User: The antibody Fv covers a helical surface of a WXG100 family type VII secretion target from Streptomyces buecherae.

Target: MRGADVELLRKLSRDFGKKESDVRSLISFLDTQTSSSESYWKGGKADKFRSDWTDFKPTMVKMAEALKSAKESANTNADNIERAT

Starting design, each chain numbered sequentially: VH: QVQLVQSGAEVKKPGASVKVSCKASGYTFTSDIAHWVRQAPGQGLEWMGTIWPSLGLTNYAQKFQGRVSMTRDTSTSTVYMELSSLRYEDTAVYYCARAPKEMILKPKGFGGAALDYWGQGTLVTVSS VL: QSVLTQPASVSGSPGQSITISCTGTSSDGVNLNYVSWYQQHPGKAPKLMIYEVSKRPSGVSSRFSGSKSGNTASLTISGLQAEDEADYYCFSRGGGNYFVFGGGTKLTVL

Computed backbone of the complex, before any changes:
């Protein structure tokens, strides 16, 4: 891989970084919407819905972490190529 | 170092609109959340709304729903708050403040609410 | 009035400890598990003093501490000093309005 390929790897890294931020923002937003539902939706079914969200959230956080790892991997490979050339 | 630098003071007539800017530096703009808070003379702090800059998602306090719009420009790391149909009661200092994602996003349970860095404030005066 | 109730004012003498309360109700969807506290001197922006009930950010004196019991959060200032004279606000998730400040407490150091 050459200098042009390095820049494409850097772009791939930035793309994954952007999507990590997007996913974390989505989780944080839905946390806020779900928490706020306590003011207008009460009872056993409402409690279940909010509990289900908090149980699902670790799966979404793991997706964000995977996107971060992919970003870092692409950037590390670009760094390695730059040193070799 | 984290900084939030706001646009200058404004004088507006009733019925007009005002748009206040808040330029962020010293952190990754899209990784954190911004709030807008105002304070009328001699009064307490009042939460107006929140913007998630990464996706441009917003929540507004019910009091301002329909009159407030919060936007961002990721290329300039700037958030904006626009308040329309201004009244004398809208005379206040308007602050932007940052909420870091680490303090508000938890893997278990709901996250918190903390505003660790604040802009200097923008005085908006509504007068005839 | 805010759904978070604070006393309008408190006072103390230098060296004393004082406590400022912030009370919500569960019917308003208030969640004090992540309450934060702000100090504001006249003409200045607020400063974060406590977050997540009891955590201090870097640079905040250990004289400031926070706690929660039931639907009441508390900010305690020990060894009261003249520069502690300011307005203090609690901030929390607030149900339908998403987030809410308490009404504020003026601390006077006598």
């Amino acid at each position: 891989m050459r200098g042009a390929d390095v820049e494409l790897l850097r772009k791939l890294s930035r793309d994954f970084g952007k999507k990590e931020s997007d996913v974390r923002s989505l989780i944080s937003f839905l946390d806020t919407q779900t928490s706020s539902s306590e003011s207008y939706w009460k009872g056993g079914k409402a409690d279940k819905f909010r509990s289900d969200w908090t149980d699902f959230k670790p799966t979404m956080v793991k997706m964000a972490e995977a996107l971060k790892s992919a970003k870092e991997s692409a950037n590390t490979n670009a760094d390695n190529i730059e040193r070799a050339t | 170092q984290v900084q939030l630098v706001q646009s200058g003071a404004e004088v507006k007539k009733p019925g007009a609109s005002v748009k206040v800017s808040c330029k962020a530096s010293g952190y990754t703009f899209t990784s954190d959340i911004a709030h807008w808070v105002r304070q009328a003379p001699g009064q307490g702090l009042e939460w107006m709304g929140t913007i998630w800059p990464s996706l441009g998602l917003t929540n507004y306090a019910q009091k301002f729903q329909g009159r407030v719009s919060m936007t961002r420009d990721t290329s300039t790391s700037t958030v904006y708050m626009e308040l329309s149909s201004l009244r004398y009661e809208d005379t206040a200092v308007y602050y932007c403040a940052r909420a870091p994602k680490e303090m508000i996003l938890k893997p278990k349970g709901f996250g918190g609410a903390a505003l660790d860095y604040w802009g200097q404030g923008t005085l908006v005066t509504v007068s005839s | 009035q805010s759904v978070l109730t604070q006393p309008a004012s408190v006072s103390g003498s230098p060296g004393q400890s004082i406590t400022i309360s912030c009370t919500g109700t569960s019917s308003d969807g208030v969640n004090l598990n992540y309450v934060s506290w702000y100090q504001q001197h006249p003409g200045k922006a607020p400063k974060l003093m406590i977050y997540e009930v009891s955590k201090r950010p870097s640079g905040v004196s250990s004289r400031f501490s926070g706690s929660k019991s039931g639907n009441t959060a508390s900010l305690t200032i020990s060894g009261l000093q003249a520069e502690d004279e300011a307005d203090y606000y609690c901030f929390s998730r607030g149900g339908g309005n998403y987030f809410v400040f308490g009404g504020g407490t003026k601390l006077t150091v006598l």

What does that surface offer?

Expert: Serines and threonines, greasy side chains such as Ile27 and Phe29, and charges such as Asp22 and Lys57. Every structure and binding effect here is computed, so however plausible, none is a measurement.

User: The first round is heavy G109P+F110Y with light F99Y. What do those residues touch?

Expert: Heavy Gly109's backbone hydrogen-bonds to target Lys57, and heavy Phe110 lies against Asp31, Thr34, Ser35, Trp53 and Thr54. Light Phe99 meets Thr32. The swaps bring a large predicted loss, with no reliable pose. Proline may distort the heavy CDR3 loop.

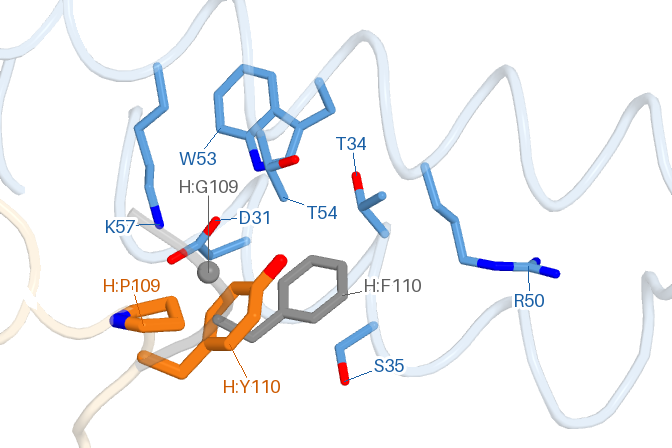
Heavy G109P+F110Y overlaid on the earlier pose near target Trp53 and Lys57, with old side chains gray, new ones orange and target residues blue. Here and below, any dashes link polar atoms that lie close in one sampled model; the discussion ignores those that don't recur across predictions.

User: And heavy K108R+G109A?

Expert: Lys108 has no lasting contact, while Gly109 holds target Lys57. The pair is disfavored by the calculation, and its placement is uncertain. Even alanine may restrict a bend that glycine allows, though arginine could share the blame.

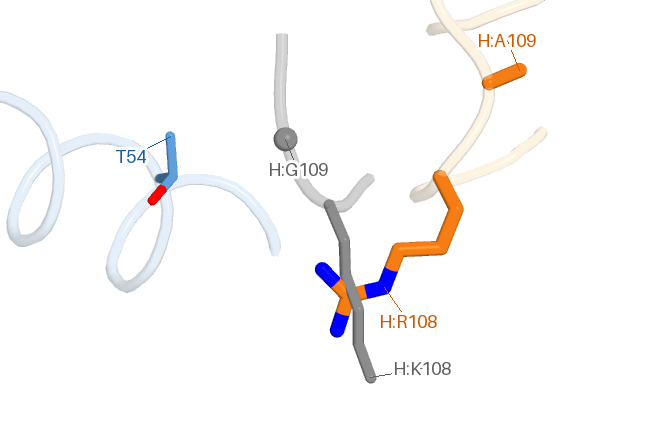
Heavy K108R+G109A overlaid on the earlier pose near target Thr54.

User: What about heavy T30D+I33D+K101F?

Expert: Thr30 grazes target Ser21 and Ser25, Ile33 grazes Ser28, and Lys101 brushes Arg24. This set is predicted to boost binding and becomes the working design. Heavy Asp30 meets Ser21 and bonds to Ser25 through backbone, Asp33 hydrogen-bonds to Ser28, and Phe101 rests on Arg24 and Ile27. Carboxylates suit serine hydroxyls, and removing lysine may ease repulsion from Arg24. Together these seem to outweigh light Gly96's lost bond to Ser39.

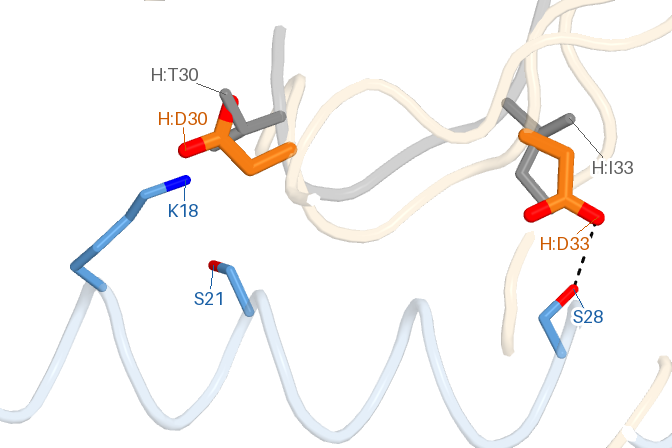
Heavy T30D+I33D with target Lys18, Ser21 and Ser28.

User: Heavy L105M+G109L with light Y98Q?

Expert: Heavy Leu105 now lacks a stable contact, Gly109 bonds to target Lys57, and light Tyr98 leans on Ser36. The variant scores far below the working design. No dependable pose emerges; leucine may crowd the loop at 109.

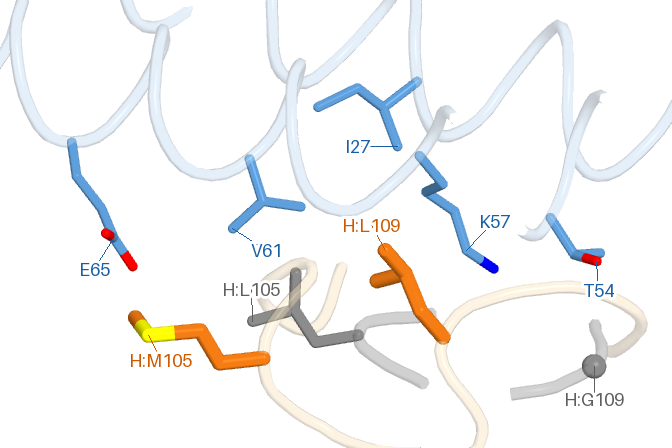
Heavy L105M+G109L overlaid on the earlier pose near target Ile27, Lys57 and Val61.

User: How does heavy W52Y+F110V+G111F fare?

Expert: Trp52 spans target Ser25, Ser28, Phe29 and Thr32, hydrogen-bonding to Ser28. Phe110 covers Thr34, Ser35, Arg50, Trp53 and Thr54, and Gly111's backbone bonds to Asp31. The calculation strongly disfavors the swaps. Heavy Tyr52 loses Ser25 and moves its bond to Thr32, while Val110 only skims Asp31 and Lys57. Phe111 keeps its backbone bond and adds packing on Ile27, Asp31 and Lys57, apparently too little to offset shrinking two aromatic residues.

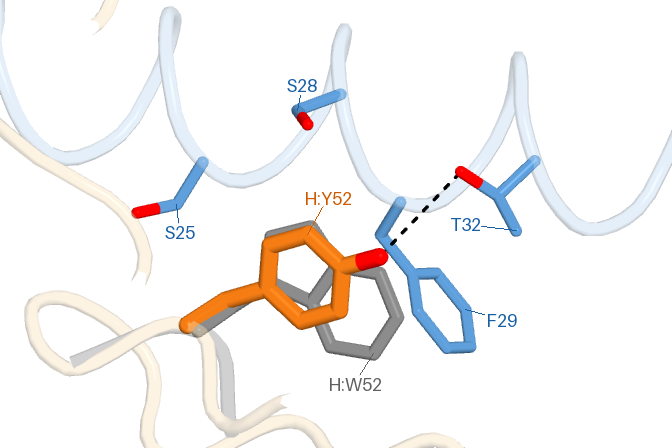
Heavy W52Y with target Ser25, Ser28, Phe29 and Thr32.

User: Heavy S31Y+I104L?

Expert: Ser31 lightly touches target Ser21 and Arg24, and Ile104 brushes Ser28. The pair is expected to hurt binding badly, and the pose is unresolved. Tyrosine may be too bulky there, but the slim original contacts explain little.

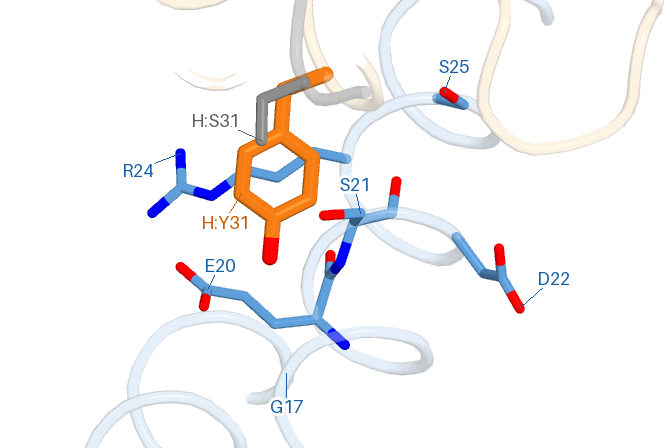
Heavy S31Y overlaid on the earlier pose near target Ser21 and Arg24.

User: Next is heavy S54K+F101R+F110N.

Expert: Ser54 hydrogen-bonds to target Lys18 and Asp22 and touches Ser21. Phe101 covers Arg24 and Ile27, and Phe110 the patch around Ser35. A steep predicted loss follows, with no trustworthy pose. Two rings disappear, and positive charges would land near target Lys18 and Arg24; either could matter.

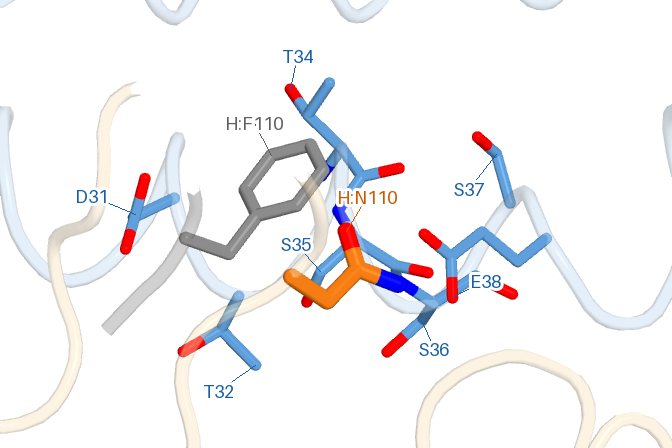
Heavy F110N overlaid on the earlier pose near target Asp31, Thr34 and Ser35.

User: And heavy S54I+F101Y+I104L?

Expert: Ser54 bonds to target Lys18 and Asp22, Phe101 meets Arg24 and Ile27, and Ile104 grazes Ser28. Binding is predicted to diminish sharply, with placement unclear. Isoleucine lacks serine's hydrogen-bonding hydroxyl, which may contribute.

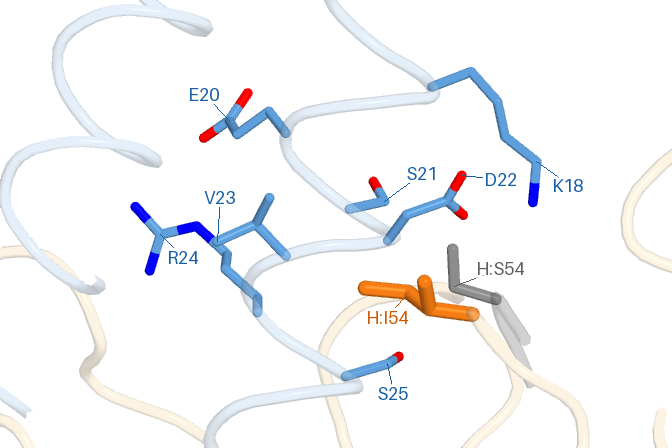
Heavy S54I overlaid on the earlier pose near target Lys18, Ser21 and Asp22.

User: What of heavy S54T+F101Y with light R93N?

Expert: The heavy residues have those same partners, and light Arg93 hydrogen-bonds to target Ser35. This round scores far below the working design, without a settled pose. Threonine keeps a hydroxyl, so size may matter at 54, but heavy F101Y, shared with the previous round, is equally suspect.

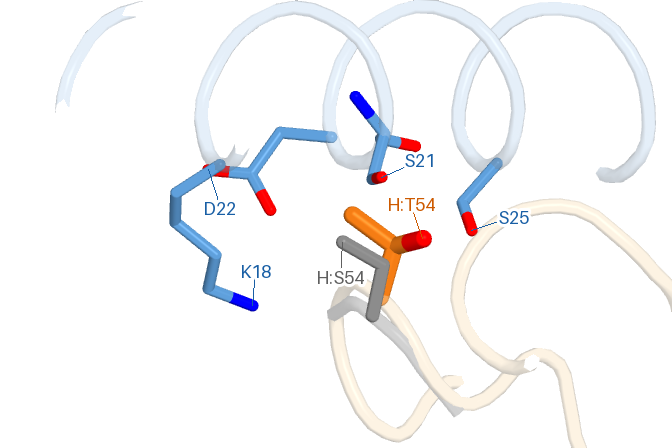
Heavy S54T overlaid on the earlier pose near target Lys18 and Asp22.

User: Heavy L55I+F101L+G109D?

Expert: Leu55 nestles against target Asp22, Ser25 and Leu26, Phe101 covers Arg24 and Ile27, and Gly109 holds Lys57. The predicted loss is large and no clear pose forms. Altered packing or a stiffer loop could be responsible.

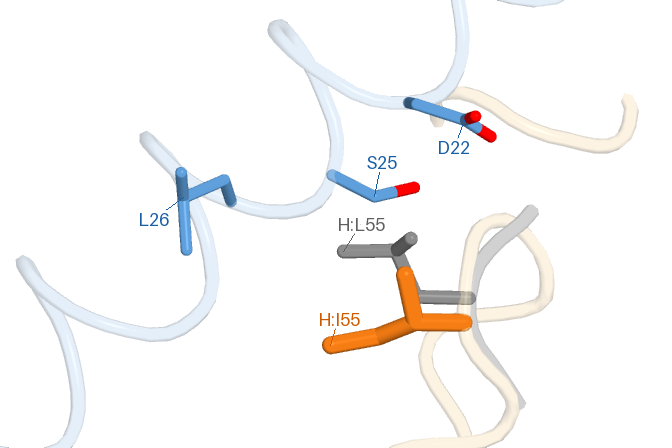
Heavy L55I overlaid on the earlier pose near target Asp22, Ser25 and Leu26.

User: How about heavy K106N with light Y98F?

Expert: Heavy Lys106 now only brushes target Lys57, and light Tyr98 leans on Ser36. The calculation favors the pair, which joins the working design. Heavy Asn106 makes a backbone bond to Lys57, and light Phe98 contacts both Thr32 and Ser36. Less like-charge repulsion and a snugger ring may both help.

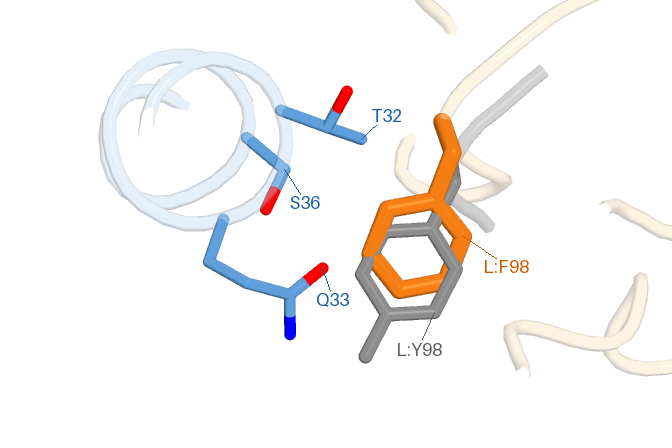
Light Y98F with target Thr32, Gln33 and Ser36.

User: Heavy S31N+M103L with light G96K?

Expert: Heavy Ser31 grazes target Ser21 and Arg24, Met103 has no persistent contact, and light Gly96 skims Ser39. Predicted binding is essentially unchanged, so the swaps are dropped. Heavy Asn31 bonds to Ser21 and meets Arg24, Leu103 gains nothing, and light Lys96 only brushes Ser36 and Ser39. Heavy Glu102 loses its salt bridge to Arg24, perhaps cancelling any benefit.

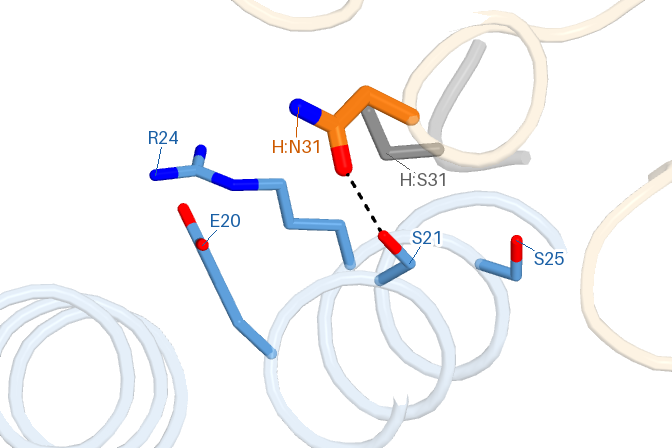
Heavy S31N with target Ser21 and Arg24.

User: And heavy G109T+F110E with light N31D?

Expert: Heavy Gly109 holds target Lys57, Phe110 covers the Ser35 patch, and light Asn31 has no regular partner. The set is strongly disfavored by the calculation, with no credible pose. Losing glycine's flexibility or trading a ring for a charge could explain it.

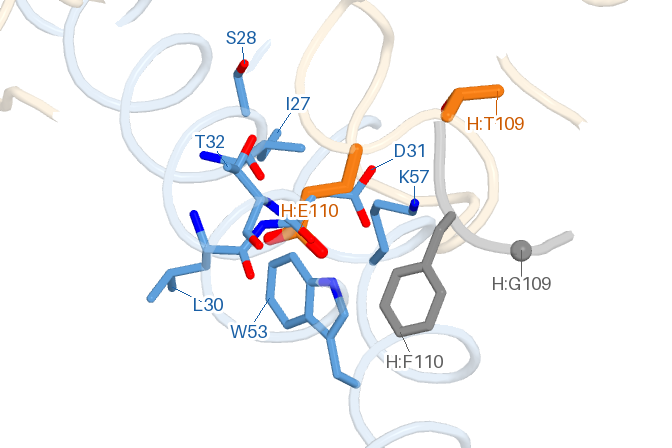
Heavy G109T+F110E overlaid on the earlier pose near target Asp31, Trp53 and Lys57.

User: Heavy L105Y with light L32I+G96K?

Expert: Heavy Leu105 now rests on target Lys57 and Val61, light Leu32 has no lasting contact, and Gly96 skims Ser39. The result is a predicted gain, and all three swaps are kept. Heavy Tyr105 also reaches Ile27, light Lys96 makes a backbone bond to Ser39, and Ile32 remains uninvolved. Heavy Glu102 loses its bridge to Arg24, and Phe110 leaves Trp53 and Thr54. Tyrosine's broader coverage plausibly helps, though it is never tried alone.

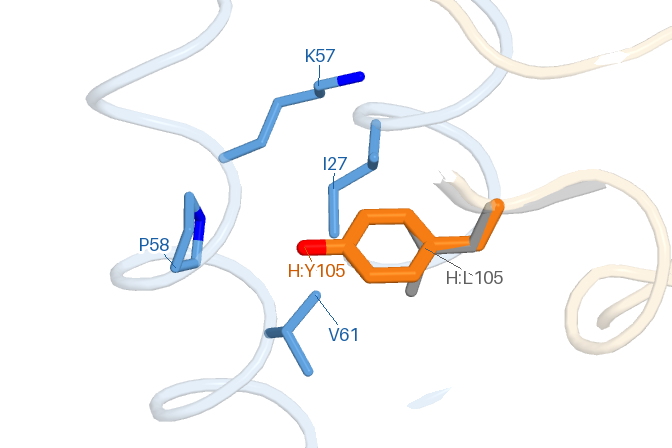
Heavy L105Y with target Ile27, Lys57, Pro58 and Val61.

User: What about heavy D33Y+G111E?

Expert: Asp33 hydrogen-bonds to target Ser28, and Gly111's backbone to Asp31. Predicted binding drops heavily, and the pose is indeterminate. Tyrosine may crowd Ser28, while glutamate may repel Asp31.

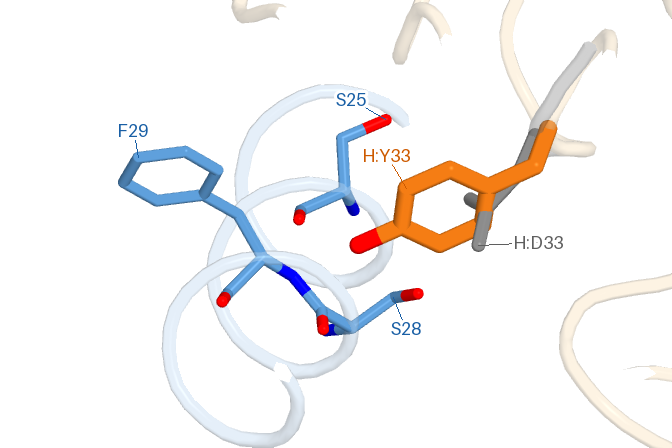
Heavy D33Y overlaid on the earlier pose near target Ser25, Ser28 and Phe29.

User: Which design comes out best?

Expert: The one carrying heavy T30D+I33D+K101F+L105Y+K106N and light L32I+G96K+Y98F. It scores far above the start, with a confidently modelled interface.

Final design: VH: QVQLVQSGAEVKKPGASVKVSCKASGYTFDSDDAHWVRQAPGQGLEWMGTIWPSLGLTNYAQKFQGRVSMTRDTSTSTVYMELSSLRYEDTAVYYCARAPFEMIYNPKGFGGAALDYWGQGTLVTVSS VL: QSVLTQPASVSGSPGQSITISCTGTSSDGVNINYVSWYQQHPGKAPKLMIYEVSKRPSGVSSRFSGSKSGNTASLTISGLQAEDEADYYCFSRGGKNFFVFGGGTKLTVL

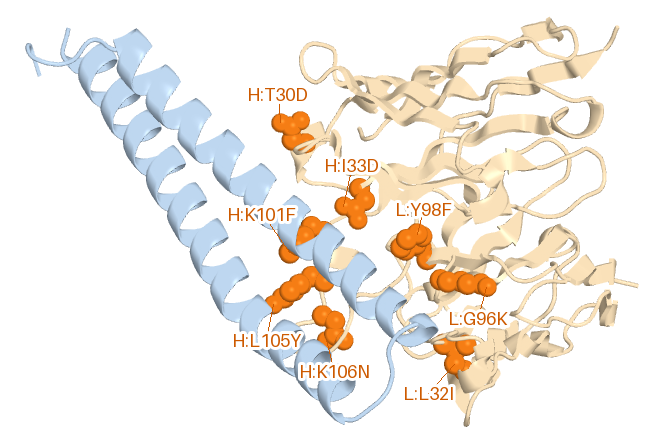
The final complex, target pale blue and binder pale orange, with changed side chains as orange spheres.

User: What does this target want from a binder?

Expert: The predictions favor aromatic rings against its helices: heavy Trp52 over Ser25 to Thr32, Phe101 on Arg24 and Ile27, Tyr105 on Ile27, Lys57 and Val61, and Phe110 on Thr34, Ser35 and Arg50. Light Phe98 and Phe99 cover Thr32, while heavy Leu55 and Leu57 meet Leu26 and Phe29.

They also favor compact polar residues, with heavy Asp30 by target Ser25, Asp33 at Ser28 and Ser54 between Lys18 and Asp22, and flexible heavy glycines at 109 and 111, whose backbones bond to Lys57 and Asp31.

They argue against replacing those glycines, enlarging heavy Ser54, shrinking the heavy-chain rings, or putting positive charge at heavy 101 and 106. Since swaps always come in groups, each preference remains an inference.